# Designing a nanobody against a Proteinivorax SprT family protein

Exposed backbone, nonpolar side chains and charged groups lie close together at this site on an SprT family protein from Proteinivorax. A binder has to cover an uneven surface of loops and helices while giving new partners to the polar groups it takes out of water. All structures and binding effects described here are computed, not measured.

Target sequence: MEKQAREITDSELTELTKTVSKQFFETLPSITTTFNHKCLINNRLQTTAGRFITPSCNIEINPKYYAKYGKNSLVDVIKHELVHYHLYRLGGGFKHGDSDFKKLCQIVGAPRYCKPLKKPKFTYICKKCSNQFLRMRKVDVKRYRCGSCKGKLLPYDKI

Starting nanobody (VHH): EVQLQASGGGFVQPGGSLRLSCAASGSDFDRLIVGWFRQAPGKEREFVSAIDSSGSGTSYYADSVKGRFTISRDNSKNTVYLQMNSLRAEDTATYYCAPYIPGLVLTGKRYWGQGTQVTVSS

Folding the sequences together gives this model.
């Protein structure tokens, strides 16, 4: 059952983001950056929970995500985006595939990935590495390959 | 906001000494753990030494440099020094200084800067 969530303003999001940054990031040795930008609602986000925008350094949050998954999930999304923020400001590897991102997520307890807002309709498995891929749209497996290892993708229905 | 600049490299004979400097500009030097790292051609970057900000600073060393290298910190000059004695050919590398985040050595290109070359050769 989805929990009802109170509508949150950009100002409330920004203050929450500053609090999370102070508590989990700015207390770490050698994290010399402070969150001093904005965290904004973006109603046009469809499936993603949030995003970090370069070069403005603002964070955007999908309000549908907050409404569906509640406040605890919002803090997790904010932590995730703050990992991007602080790494970018420090000059580190700030993209999802960068080892710096993975390690800082572990240090601060941020999720590397947020739950999708919509349930995927299609599942694929890589024949080579056995990674699973969840998609909202059918993938042309003759044309596309595994993003991790370039192996062939097969449709996969898991019960 | 904090920028660290490594300098003081050069050519030296085996058994010789060099002193590297890591000068900080900007704020927050007193919150930094400063680390020295080195990278020889074809090798991965490796930790050399670090100094934290507690008191005059607690020092940490890689096993390969213990007893030969000394790290120190001068807060009045916002500078960390690495005194390298009894230098060996295997110490030849580009040396970098950077903020050390416990549990994480950043790999971002913009983070590391240019470094300073140390060449130990007869």
């Amino acid at each position: 059952m989805e929990k009802q969530a109170r509508e949150i303003t950009d100002s409330e999001l920004t203050e929450l983001t500053k609090t999370v940054s102070k508590q989990f990031f700015e207390t770490l040795p050698s994290i010399t950056t402070t969150f001093n930008h904005k965290c904004l609602i973006n109603n046009r986000l469809q499936t993603t929970a949030g995003r970090f925008i370069t070069p403005s350094c603002n964070i955007e949050i999908n309000p549908k995500y907050y409404a569906k998954y509640g406040k605890n999930s919002l803090v997790d999304v904010i932590k995730h985006e703050l990992v991007h923020y602080h790494l970018y400001r420090l000059g580190g590897g700030f993209k999802h595939g960068d080892s710096d991102f993975k390690k800082l997520c572990q240090i601060v307890g941020a999720p590397r990935y947020c739950k999708p807002l919509k349930k995927p309709k299609f599942t694929y498995i890589c024949k080579k590495c056995s990674n699973q891929f969840l998609r909202m749209r059918k993938v042309d497996v003759k044309r596309y390959r595994c993003g991790s290892c370039k192996g062939k993708l097969l449709p996969y229905d898991k019960i | 906001e904090v920028q660290l600049q490594a300098s003081g490299g050069g050519f030296v004979q085996p058994g010789g000494s060099l002193r590297l400097s890591c000068a900080a500009s900007g704020s927050d030097f007193d919150r930094l753990i400063v680390g020295w790292f080195r990278q020889a051609p074809g090798k991965e970057r490796e930790f050399v030494s670090a100094i934290d900000s507690s008191g005059s600073g607690t020092s940490y060393y890689a096993d390969s440099v213990k007893g030969r290298f000394t790290i120190s910190r001068d807060n009045s000059k916002n500078t960390v020094y690495l005194q390298m004695n009894s230098l060996r050919a295997e110490d030849t590398a580009t040396y970098y200084c950077a903020p050390y985040i416990p549990g994480l050595v950043l790999t971002g290109k913009r983070y590391w800067g240019q470094g300073t070359q140390v060449t130990v050769s007869s």

Residues are numbered sequentially along each chain, not by an antibody scheme. Initially, the binder's CDR1 and the start of CDR3 meet the target loop from E26 to T32, while the rest of CDR3 reaches target Y88 to G92 and the helix carrying D100, K103 and L104. Each trial makes one binder mutation in the reference, the best design so far, which begins as the starting nanobody.

## 1. I33W

I33W in CDR1 ranks lower than the reference. The isoleucine rests against target P29, and its backbone hydrogen-bonds to target S30. With tryptophan, the binder cannot be placed reliably. The indole is also nonpolar, but may be too bulky this close to the loop.

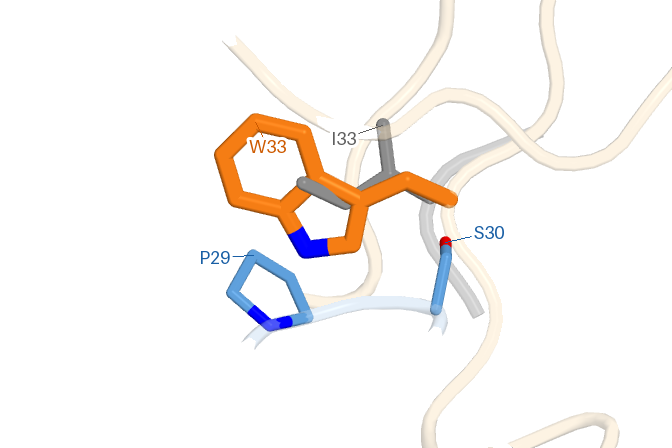
I33W beside target P29 and S30, with the old side chain in gray, the new one in orange and target residues in blue. Only one of the repeated predictions is pictured each time, with dashes for its possible hydrogen bonds; some don't hold up in repeat predictions, and the text doesn't count them.

## 2. I101F

I101F in CDR3 gives a poorer predicted binder. Isoleucine lies against target S30 and I31, whereas the phenylalanine variant has no dependable binding mode. A flat ring probably fits here less well than a branched aliphatic chain.

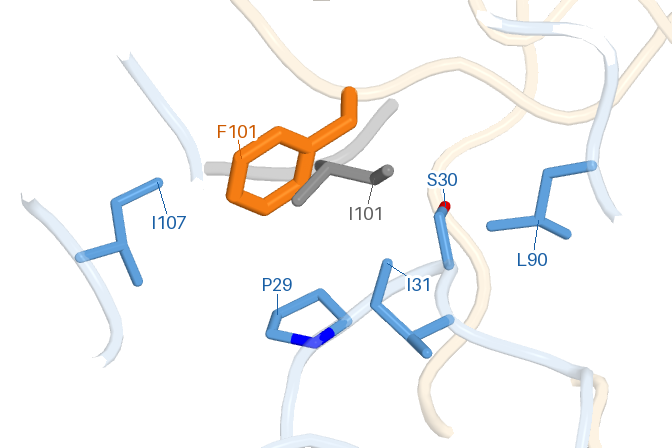
I101F with target P29, S30, I31, L90 and I107.

## 3. R110E

R110E in CDR3 is predicted to weaken binding. The arginine hydrogen-bonds to the backbone of target Y88 and lies against target G91. Glutamate leaves the pose uncertain, plausibly because its side chain cannot donate a hydrogen bond to a backbone carbonyl.

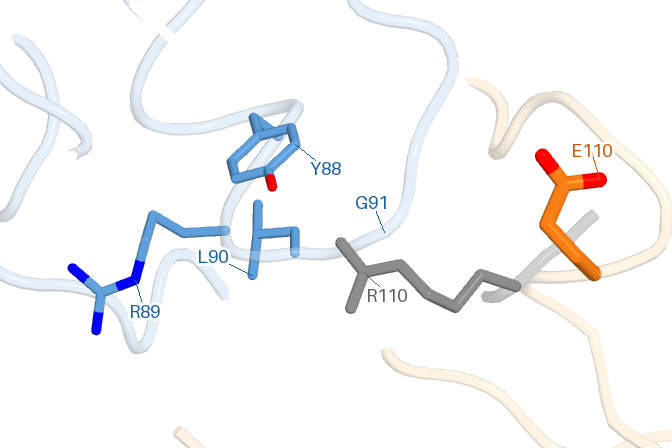
R110E laid onto the earlier pose, with target Y88, R89, L90 and G91.

## 4. L104E

L104E in CDR3 scores far below the reference. The binder's leucine sits against D100, K103 and L104 of the target helix, and no reliable complex emerges with glutamate. Although it could pair with target K103, a carboxylate likely suits neither the target's leucine nor its aspartate.

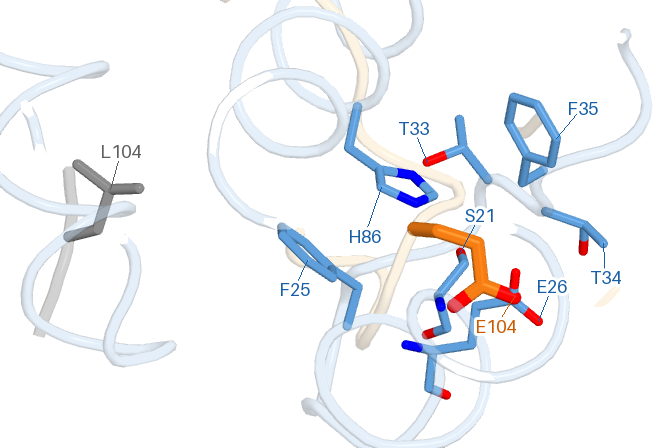
L104E laid onto the earlier pose, with target S21, F25, E26, T33, T34, F35 and H86.

## 5. L104R

L104R is predicted to be highly damaging. Arginine might in principle form a salt bridge with target D100, but the variant has no convincing pose. Since both charge signs fare badly, losing leucine's nonpolar contact with the helix seems the likelier cause.

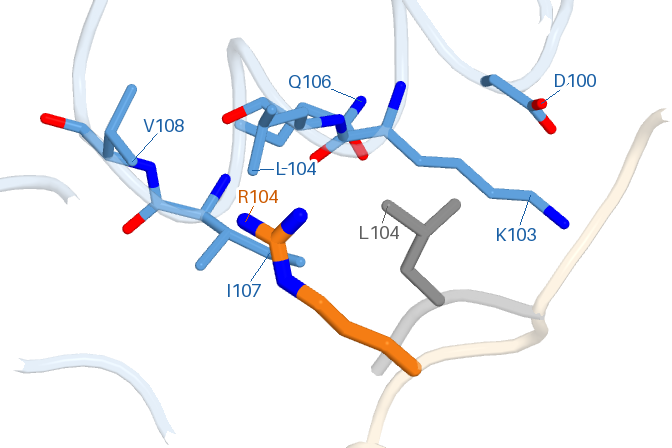
L104R laid onto the earlier pose, with target D100, K103, L104, Q106, I107 and V108.

## 6. L104K

With L104K, the design ranks far lower, and its placement is again unresolved. Lysine's hydrocarbon stem apparently cannot stand in for leucine against target L104, perhaps because it ends in a charge that needs water.

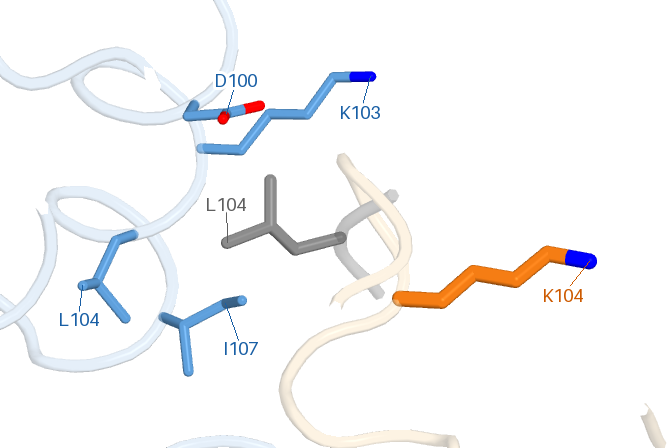
L104K with target D100, K103, L104 and I107.

## 7. R110W

R110W scores below the reference. Tryptophan could cover target G91, but its rigid ring probably cannot reproduce arginine's hydrogen bond to the target Y88 backbone. As with glutamate, no trustworthy pose results, suggesting that this position benefits from a long, flexible donor.

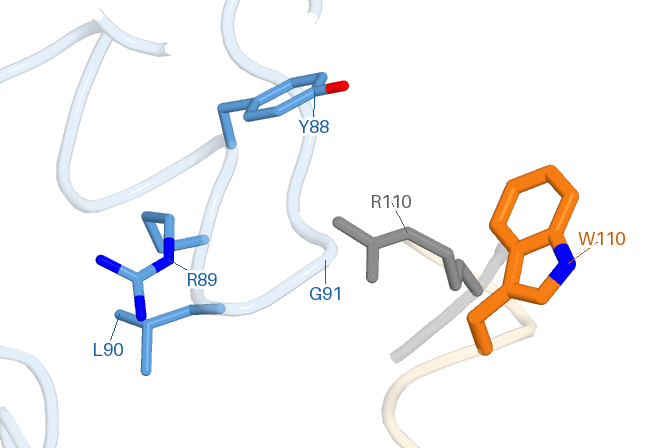
R110W with target Y88, R89, L90 and G91.

## 8. G103Y

G103Y in CDR3 makes a poorer predicted binder. The glycine only grazes target K103 and I107, and the tyrosine variant cannot be positioned with confidence. So little contact does not explain the loss; glycine may permit a turn that a larger residue disturbs.

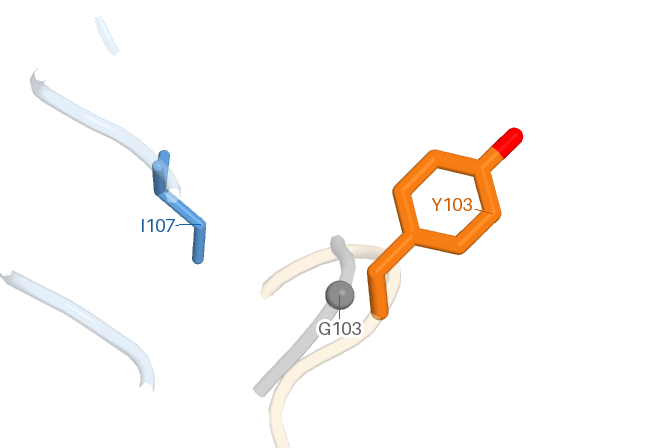
G103Y laid onto the earlier pose, with target I107.

## 9. Y100I

Y100I in CDR3 ranks higher and is carried forward in the new reference. Tyrosine and isoleucine both hydrogen-bond to target S30 through their backbone, so the contacts do not account for the gain. The compact, branched side chain may better support the shape of CDR3.

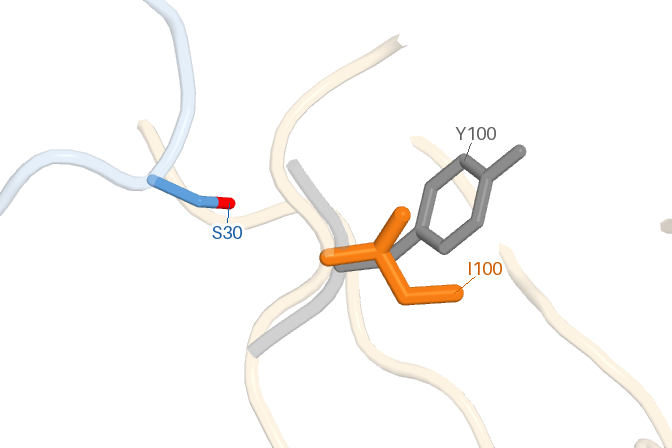
Y100I with target S30.

## 10. I33S

I33S is predicted to weaken binding greatly compared with the Y100I reference. Serine retains the backbone that bonds to target S30, but offers little nonpolar surface for target P29, and the pose becomes uncertain. Together with tryptophan, this suggests a need for a medium-sized hydrophobic residue.

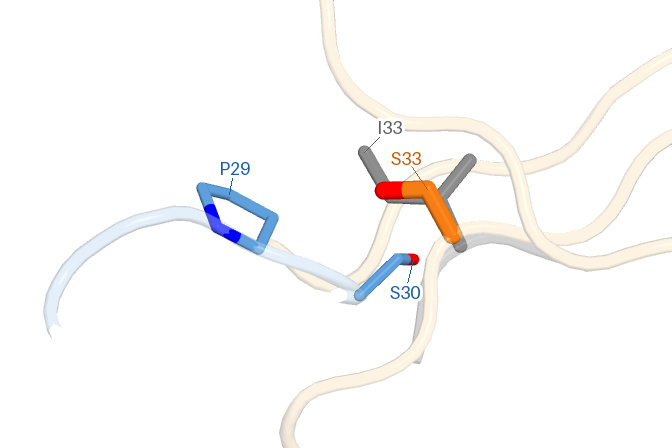
I33S with target P29 and S30.

## 11. L32Q

L32Q in CDR1 ranks far below the reference. Leucine rests against target S30, while glutamine yields no credible arrangement of the two proteins. The polar amide may be costly to bury, or may unsettle CDR1 between binder R31 and I33, which both hydrogen-bond to the target loop.

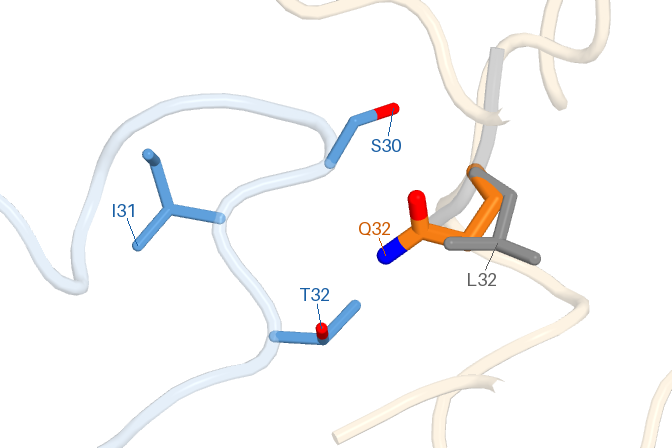
L32Q laid onto the earlier pose, with target S30, I31 and T32.

## 12. L32M

L32M also scores below the reference. Methionine contacts target T32 in place of S30, and binder D28 gains a contact with T32 too. Staying nonpolar seems to limit the damage relative to glutamine, but leucine's branched shape apparently fits better.

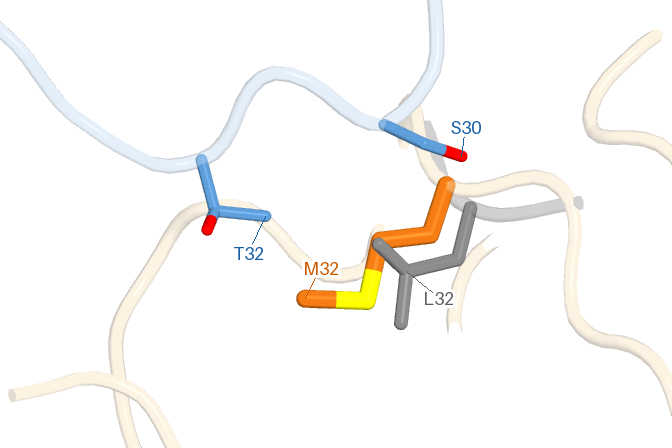
L32M with target S30 and T32.

## 13. I101K

I101K produces a far poorer predicted binder. It puts a charge where isoleucine meets target S30 and I31, and no clear binding mode remains. Given the phenylalanine result, both nonpolar character and shape appear to matter here.

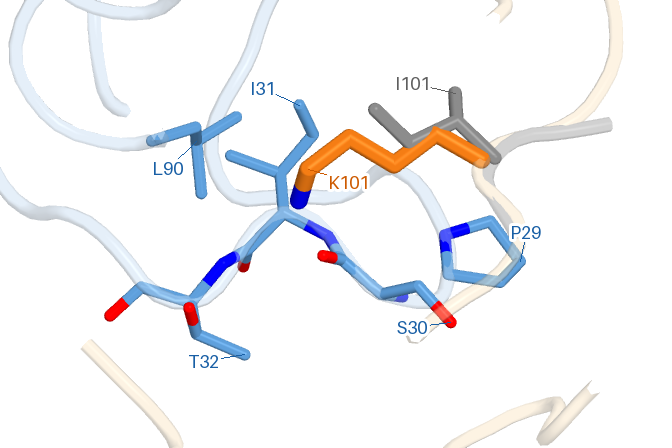
I101K laid onto the earlier pose, with target P29, S30, I31, T32 and L90.

## 14. L104N

L104N is predicted to be severely damaging. Asparagine is neutral and close to leucine in size, yet it too leaves the complex poorly defined. Polarity is what all the replacements share, which points to a hydrophobic contact with target L104 and the stem of target K103.

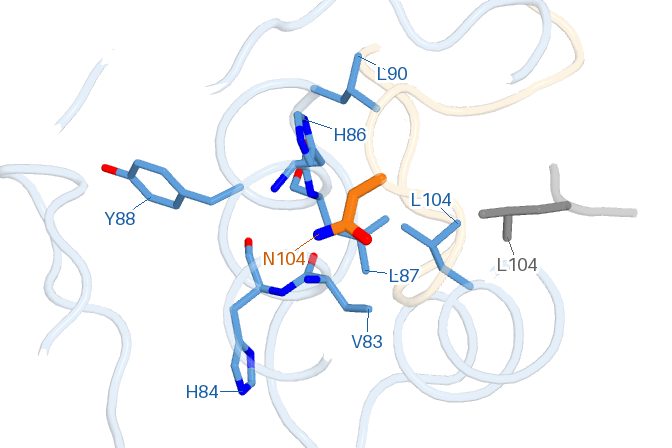
L104N laid onto the earlier pose, with target V83, H84, H86, L87, Y88, L90 and L104.

## 15. Y111N

Y111N in CDR3 is predicted to be advantageous and joins Y100I in the reference. The tyrosine contacts target L90 and G91 in the starting design, but only brushes them once Y100I is present. Asparagine makes no persistent target contact. Elsewhere, binder D28 gains contact with target T32, and binder T107 settles against target D100. The benefit may therefore be indirect, with removal of the ring letting the loops sit better.

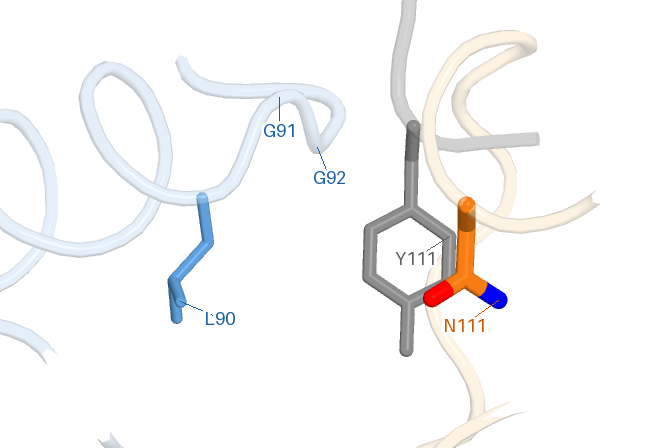
Y111N with target L90, G91 and G92.

## 16. I100S

I100S scores far below the reference carrying Y100I and Y111N. Isoleucine's bond to target S30 uses backbone atoms that serine also has, yet the variant has no reliable pose. Across tyrosine, isoleucine and serine, a plausible reading is that moderate nonpolar bulk best holds this backbone in place.

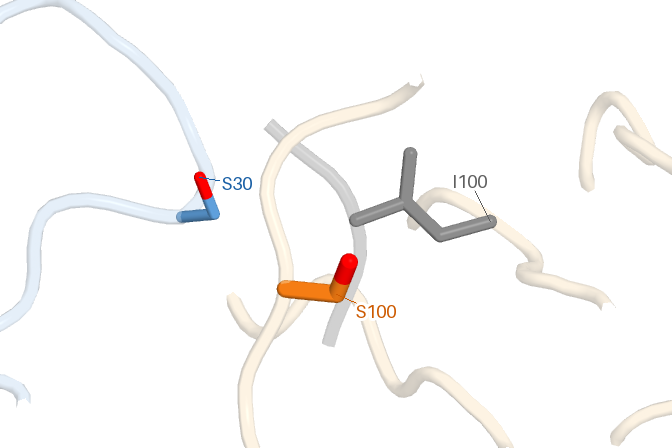
I100S with target S30.

## The resulting design

The best design overall carries Y100I and Y111N. It ranks far higher than the starting nanobody, and its predicted interface is moderately confident.

Final sequence: EVQLQASGGGFVQPGGSLRLSCAASGSDFDRLIVGWFRQAPGKEREFVSAIDSSGSGTSYYADSVKGRFTISRDNSKNTVYLQMNSLRAEDTATYYCAPIIPGLVLTGKRNWGQGTQVTVSS

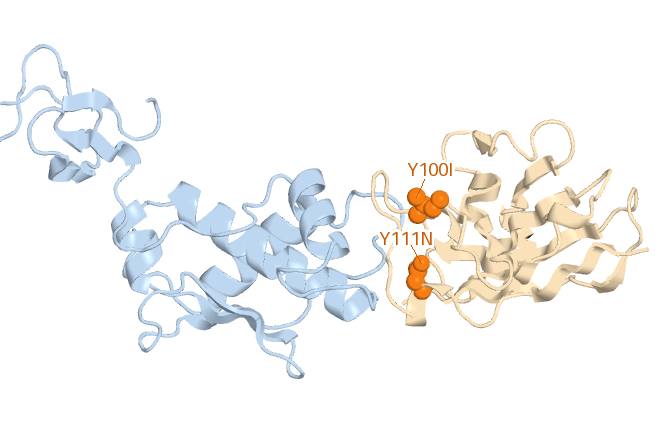
The final complex, with the target in pale blue, the binder in pale orange and the side chains that differ from the start as orange spheres.

## What this target wants from a binder

At the target loop around P29 to I31, the predictions favor branched aliphatic side chains at binder positions 32, 33, 100 and 101, with aromatic or polar alternatives ranking lower wherever tried. Binder R31 and the backbones of I33 and I100 supply the hydrogen bonds. Binder P102 touches target P29, and V2 and D28 touch target T32, though these positions are untested.

At the target helix, the predictions favor leucine at binder 104, with glycine before it. The untested binder L106 contacts target L90, G92 and D100, and the untested T107 hydrogen-bonds to D100. Arginine is preferred at binder 110, where it now bonds to the backbone of target R89, and asparagine is preferred to tyrosine at 111.

The changes to avoid are large rings at binder 33, 101, 103 and 110, a negative charge at 110, and above all polar or charged replacements at 32, 33, 100, 101 and 104, even where a target charge lies nearby.